Student: The target is a DUF305 domain-containing protein: MISPSSFRQLLVLVLAAASISACTAETPERAKVNVVQPGAPGQGSKVLLADEVPSSDGREYTDADVRFMQGMIRHHSQALRMTALVAGRSESKDLPRFAKRIEISQQDEIDQMVRWLRARLQQVPSVGSGAGHDHGGGELMPGMLSEEQFAELEQAKGAPFDRLFYEYMIQHHLGALTMVERLFGDGGGEESEINQFVAHVDADQRIEIDRMRTLLAEQ

The starting design is an 89-residue minibinder: MMDELFEEFLDLIAEKLGDESPLADPEDRAFALHRLAIQRDSLDPGPGKTFRDVVEEPGMKEKMREMLGLSEEEYERLVDEFEEMERRR

Structure prediction before any mutation:
Amino acid sequence: MISPSSFRQLLVLVLAAASISACTAETPERAKVNVVQPGAPGQGSKVLLADEVPSSDGREYTDADVRFMQGMIRHHSQALRMTALVAGRSESKDLPRFAKRIEISQQDEIDQMVRWLRARLQQVPSVGSGAGHDHGGGELMPGMLSEEQFAELEQAKGAPFDRLFYEYMIQHHLGALTMVERLFGDGGGEESEINQFVAHVDADQRIEIDRMRTLLAEQ
Amino acid sequence: MMDELFEEFLDLIAEKLGDESPLADPEDRAFALHRLAIQRDSLDPGPGKTFRDVVEEPGMKEKMREMLGLSEEEYERLVDEFEEMERRR
């Protein structure tokens, strides 16, 4: 398995490259060539051509990358359900401002993951507000709130809501970091686009965790 | 480099909006800079992005306008004004 220290060193290097933002810091992006083949009878277009298109750096995305992107979309979608609860329940000044920042970052990351999957002819999970089908497929992803935990959050108000929101959102964000660690442990995250994206996600999650810990301590 | 352009762009906006703008809050300013840097580095296919590509990307523009309380026309004028200032340097 990839150790936490190896994972942290990789993320630090990617963050440093992104922070420098020099022309020499950019890596060539994988070529994204869509070649449409007729699907088998009774099926839509096959995705096999996406698996056969090499990246510009010679590395290819993996099935682990696809499952990670699909899982993280569902994971982030629960965070957006949580931030939607803040209006009308929180009476603080800090939580609504902070929750808005989470909403912006998480939605932006969802949009990037959707584009990544579509460019590779992969399925995008259904995460619409009217669905509620994210329970399918077995055990909860790391850090996900159970329906009982979500109902507890949904019924809370005032300072109790703020405390529970921070605690559960920290749990949720730590789960996302676990998913990133597992991605690298499964041999994913090597293709240049997902590598850079995952570094951004990890950085966002850690910044937001640190802020929530501060706000929680100030209650 | 483009990070400096982002900072100068936010400085222009802060000058126009005054002390009550969200950009007067260091956390909101840092957040805006971080989102701009991420958009520059985003997964979009194609060649490298220009300053205008980043700040006028529809999703980025909507987020910036909402955060800053700007109409679409106000935001577009600020982008145009900023680029005119940069062209004269």

How does it sit on the target?

Tutor: Every structure and outcome here is computed, so treat them as plausible estimates rather than measurements. The binder lays helix 2 across a helical surface. Its acidic D25, E27 and D28 face a basic patch formed by target R97, R101 and R211, while its F31 rests on target R101 and I104. Further along, binder H34 and R35 meet target D204, R35 also reaches target D108, and I38 lies against target H200. From helix 4, K63 and E66 pair with target D108 and K100, respectively. This design is our first baseline.

Student: What do the mutations R40I and E66K do in the first round?

Tutor: They rank about level with the baseline and are not kept. Binder position 40 has no steady target contact either way. In a different pose, K66 trades the glutamate's salt bridge to target K100 for one to E103 and touches target I104, which may offset the loss.

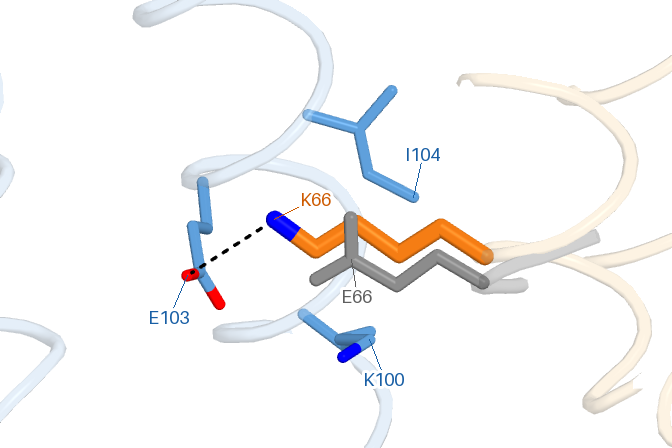
E66K near target K100, E103 and I104, with the old binder overlaid on the new pose, the old side chain gray, the new orange and target residues blue. Each close-up shows one of several predicted models, with close polar atoms joined by dashes; the discussion ignores those that don't recur across predictions.

Student: What about F31H?

Tutor: It ranks far lower, with no reliable pose. Histidine is smaller and more polar, so it probably cannot match phenylalanine's packing against target I104 and the hydrocarbon stretch of R101.

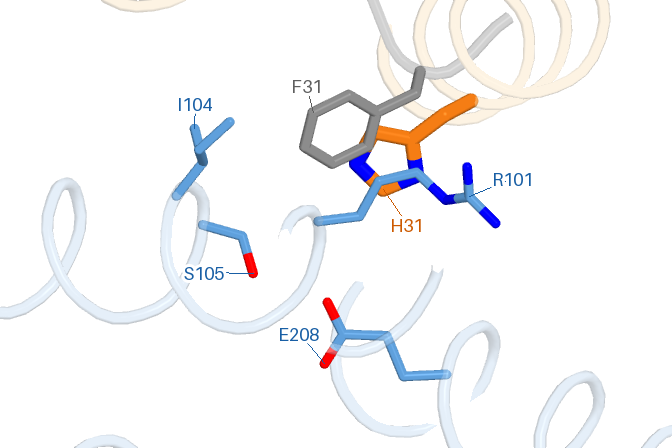
F31H beside target R101, I104 and S105.

Student: And G46I, in a loop?

Tutor: The ranking hardly moves, so glycine stays. The pose shifts, but neither residue holds a contact with the target.

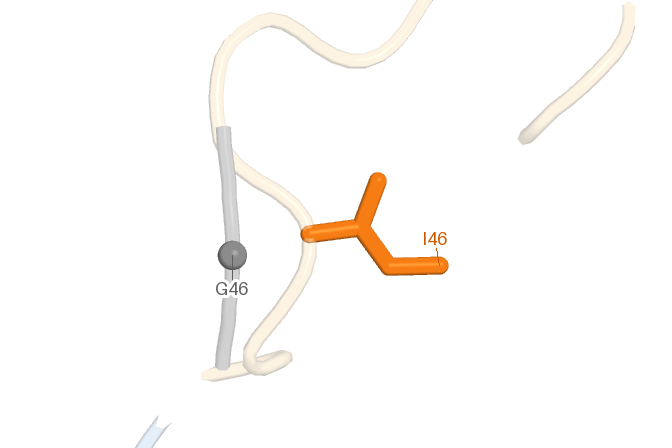
G46I, with the old binder overlaid on the new pose.

Student: How does F31Y fare?

Tutor: Far lower than the baseline, and its placement is uncertain. Tyrosine adds only a hydroxyl, but the spot by target R101 and I104 may lack room or a partner for it.

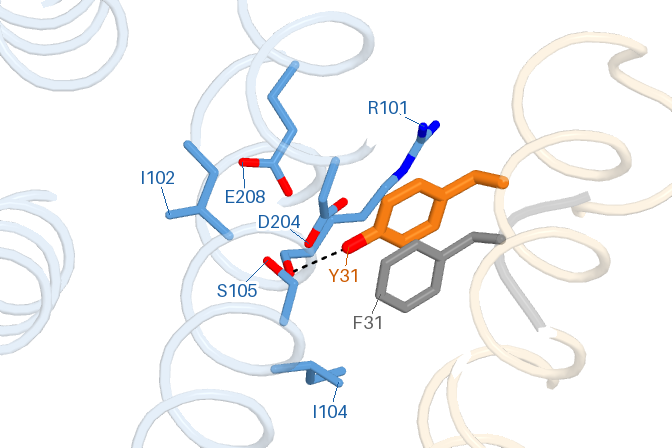
F31Y near target R101, I104, S105 and E208.

Student: What if D25L and D44V come together?

Tutor: The pair ranks lower, without a dependable pose. Leucine cannot keep binder D25's salt bridge to target R97, whereas binder D44 has no regular partner to lose. That suggests the missing charge matters, but neither mutation is isolated.

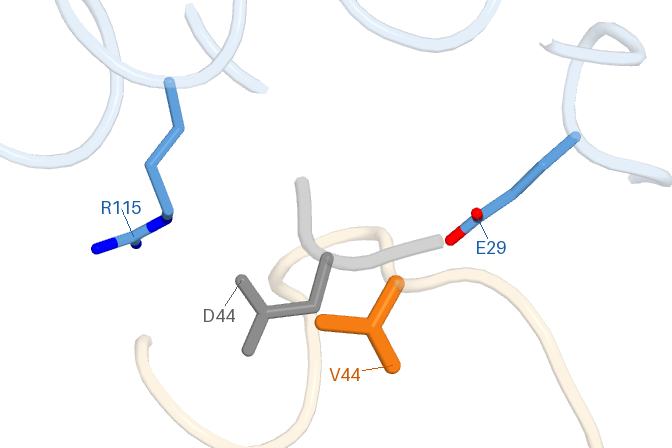
D44V overlaid on the earlier pose, near target E29 and R115.

Student: What does D28E do?

Tutor: It ranks about the same and is set aside. Aspartate bridges target R97 and R101; in a shifted pose, the longer glutamate pairs with and leans on R101 alone. Keeping the negative charge may be enough.

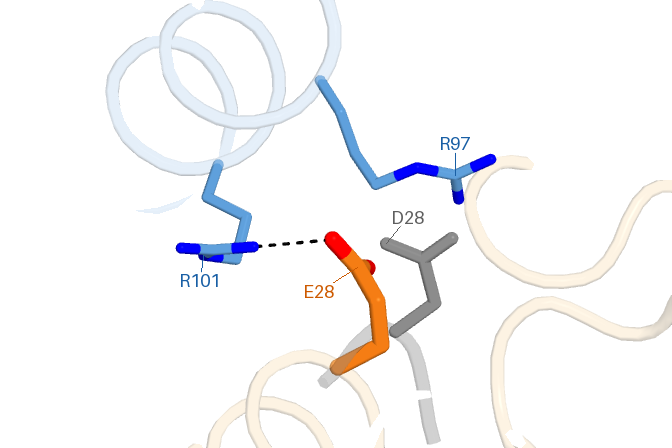
D28E beside target R97 and R101.

Student: And F31W?

Tutor: This ranks lower, and no convincing pose emerges. Tryptophan's larger ring system may fit poorly where phenylalanine meets target R101 and I104. Being aromatic does not seem sufficient here.

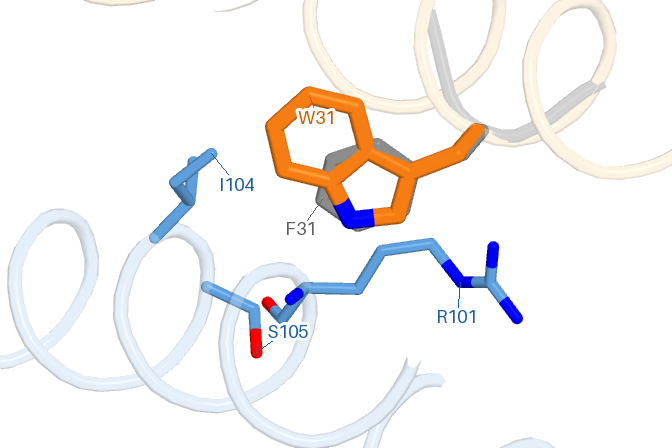
F31W overlaid on the earlier pose, by target R101, I104 and S105.

Student: What happens with H34R?

Tutor: It ranks far higher and becomes the baseline. Histidine hydrogen-bonds to target D204. With the pose shifted, arginine forms a salt bridge there, hydrogen-bonds to the backbone of target H200 and lies along target I207. Its charge and reach probably suit this mix of acidic and nonpolar neighbors.

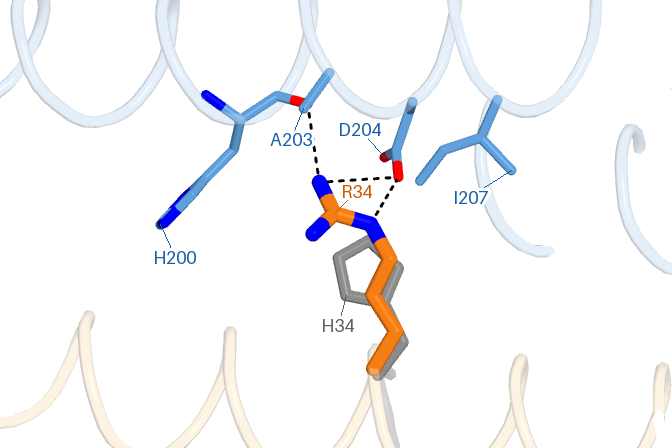
H34R among target H200, A203, D204 and I207.

Student: How about I13V, in helix 1?

Tutor: There is little change in rank, so isoleucine remains. Neither residue engages the target. A shift in pose brings binder L43 against target Q112 and W116, with no evident benefit.

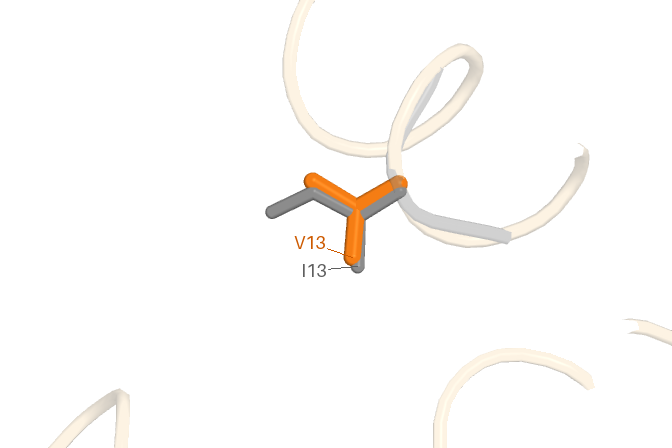
I13V, with the old binder overlaid on the new pose.

Student: What comes of S42R with P47A?

Tutor: Together they rank far higher, and both join the baseline. Serine only grazes target Q196, while arginine reaches target D108 for a salt bridge and packs against Q112. Binder D41 also gains a hydrogen bond to target H200. Position 47 makes no lasting contact, so arginine is the likelier contributor, though this round cannot separate them.

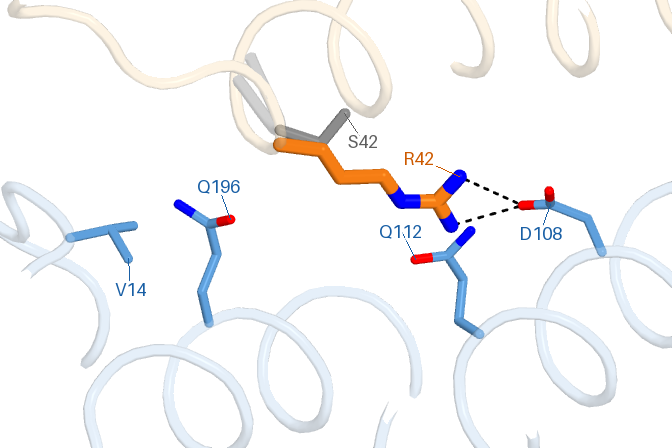
S42R near target D108, Q112 and Q196.

Student: And R34Y?

Tutor: The design ranks far lower and cannot be placed reliably. Neutral tyrosine cannot reproduce arginine's salt bridge to target D204, and its rigid ring may fit badly by target H200.

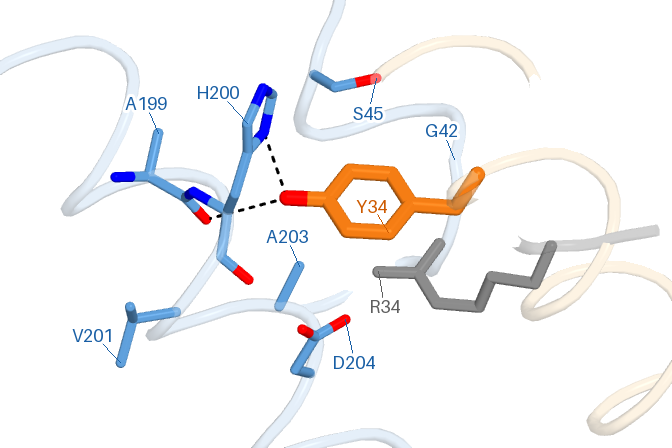
R34Y near target H200, A203 and D204.

Student: Where do R35E and R42N land?

Tutor: Far lower, with the pose unresolved. The baseline's arginines pair with target D204 and D108, respectively. Both positive charges go, and glutamate probably adds repulsion, but each mutation's share is unknown.

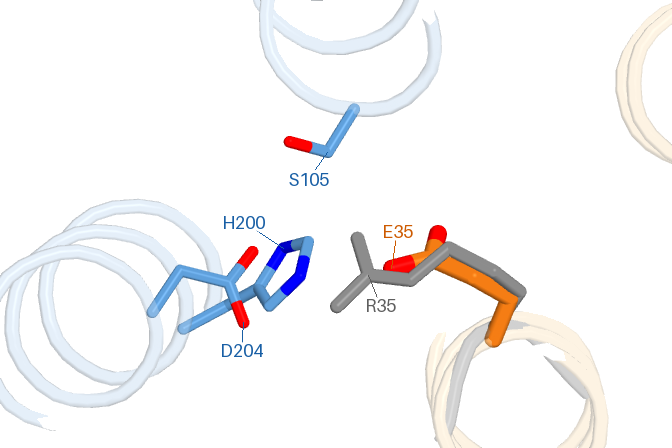
R35E near target S105, H200 and D204.

Student: What about D28L with R34H?

Tutor: That combination ranks far lower. Leucine loses the salt bridges to target R97 and R101, merely brushing the latter. Histidine still touches target I207 and hydrogen-bonds to D204, but lacks arginine's salt bridge and backbone bond. The pose shifts, bringing binder R35 against target S105. Both mutations plausibly cost something.

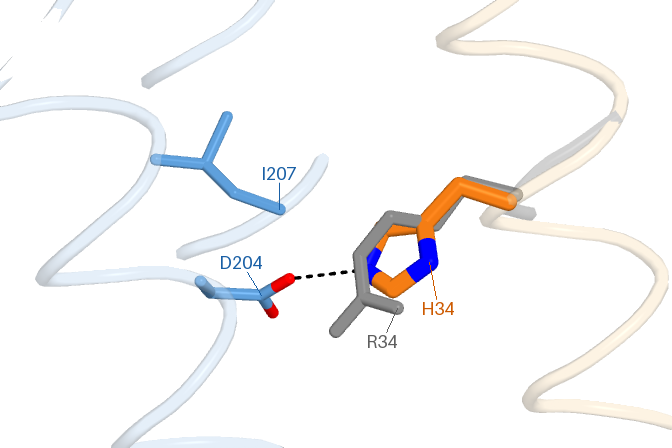
R34H by target D204 and I207, with the old binder overlaid on the new pose.

Student: How does G46I do on the current baseline?

Tutor: It again ranks about level and is left out. Neither glycine nor isoleucine finds a steady partner on the target.

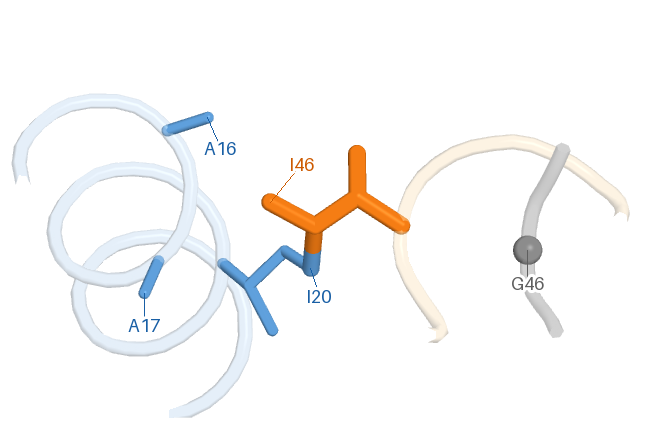
G46I near target A16, A17 and I20.

Student: And R35N with D41L?

Tutor: They rank far lower, giving no trustworthy pose. Asparagine cannot keep the salt bridge to target D204, and leucine cannot make aspartate's hydrogen bond to target H200. Either loss could be responsible.

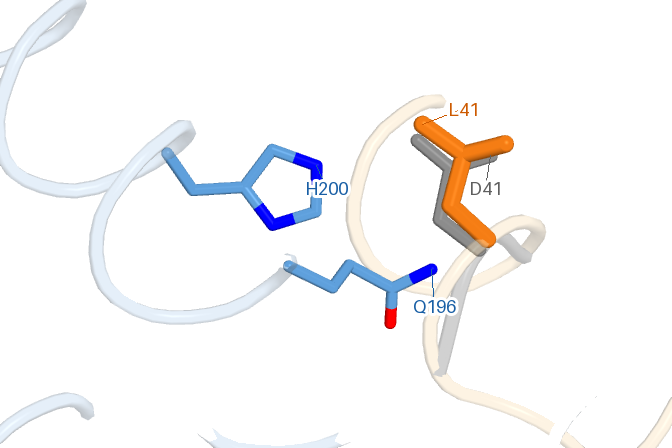
D41L overlaid on the earlier pose, by target Q196 and H200.

Student: What does D44S change?

Tutor: The rank is essentially unchanged, and the baseline stands. Neither side chain holds on to the target, so this loop charge appears dispensable.

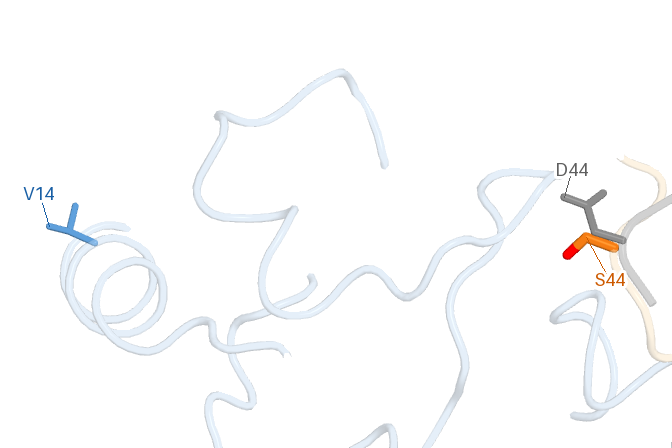
D44S near target V14.

Student: How does R42H compare?

Tutor: It ranks lower. Histidine keeps the packing against target Q112 but loses the salt bridge to D108. As a lone mutation, it supports the idea that a long, positive side chain matters here.

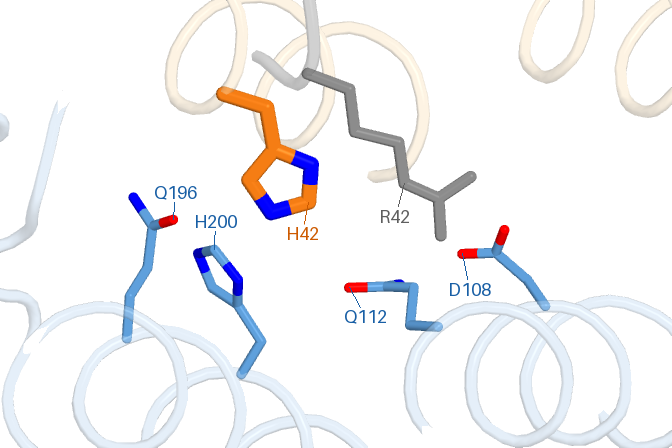
R42H near target D108, Q112, Q196 and H200.

Student: What about I38P with D44S?

Tutor: This ranks far lower, with no clear pose. Since D44S alone changes little, proline is the likely cause. It replaces the isoleucine resting on target H200 and, lacking a backbone amide hydrogen, may distort helix 2.

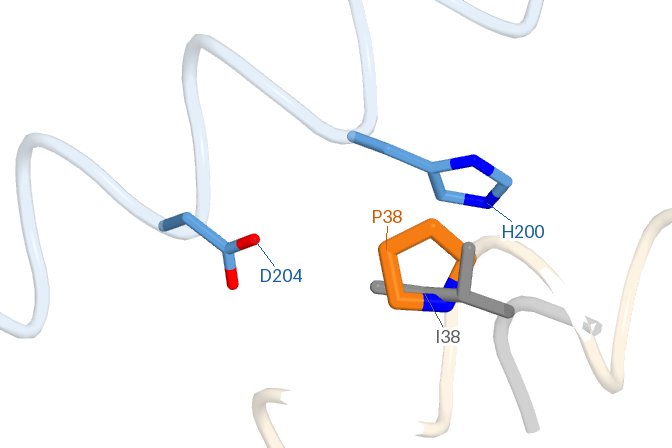
I38P overlaid on the earlier pose, by target H200 and D204.

Student: Which design ranks highest overall?

Tutor: The one carrying H34R, S42R and P47A, which ranks far higher than the start and has a confidently predicted interface: MMDELFEEFLDLIAEKLGDESPLADPEDRAFALRRLAIQRDRLDPGAGKTFRDVVEEPGMKEKMREMLGLSEEEYERLVDEFEEMERRR

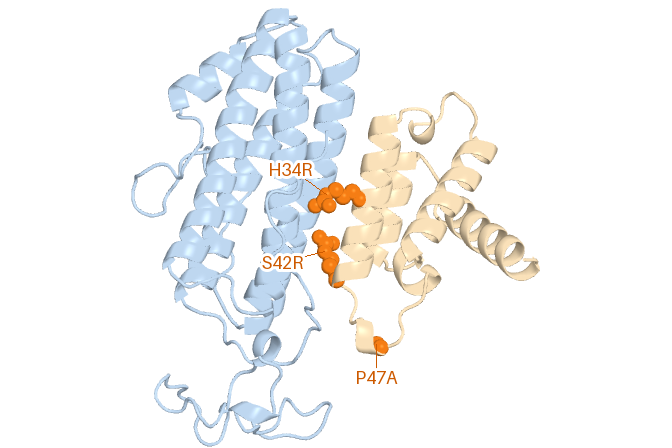
The final complex, with the target pale blue, the binder pale orange and the side chains changed by H34R, S42R and P47A as orange spheres.

Student: So what does this target want from a binder?

Tutor: The predictions favor charges that complement the target's along helix 2 and the loop before it. Acidic binder residues at 25, 27 and 28 meet target R97, R101 and R211, while arginines at 34, 35 and 42 meet target D204 and D108. Between these groups, phenylalanine at 31 is preferred over histidine, tyrosine or tryptophan. Binder I38 and D41 supply packing and a hydrogen bond at target H200. From helix 4, K63 pairs with target D108, though it and binder E27 are never varied.

The predictions disfavor replacing those arginines or putting proline at 38. Leucine at 25, 28 or 41 also looks unfavorable, although each appears only alongside another mutation. The changes tried singly at binder positions 13, 44 and 46 make little difference.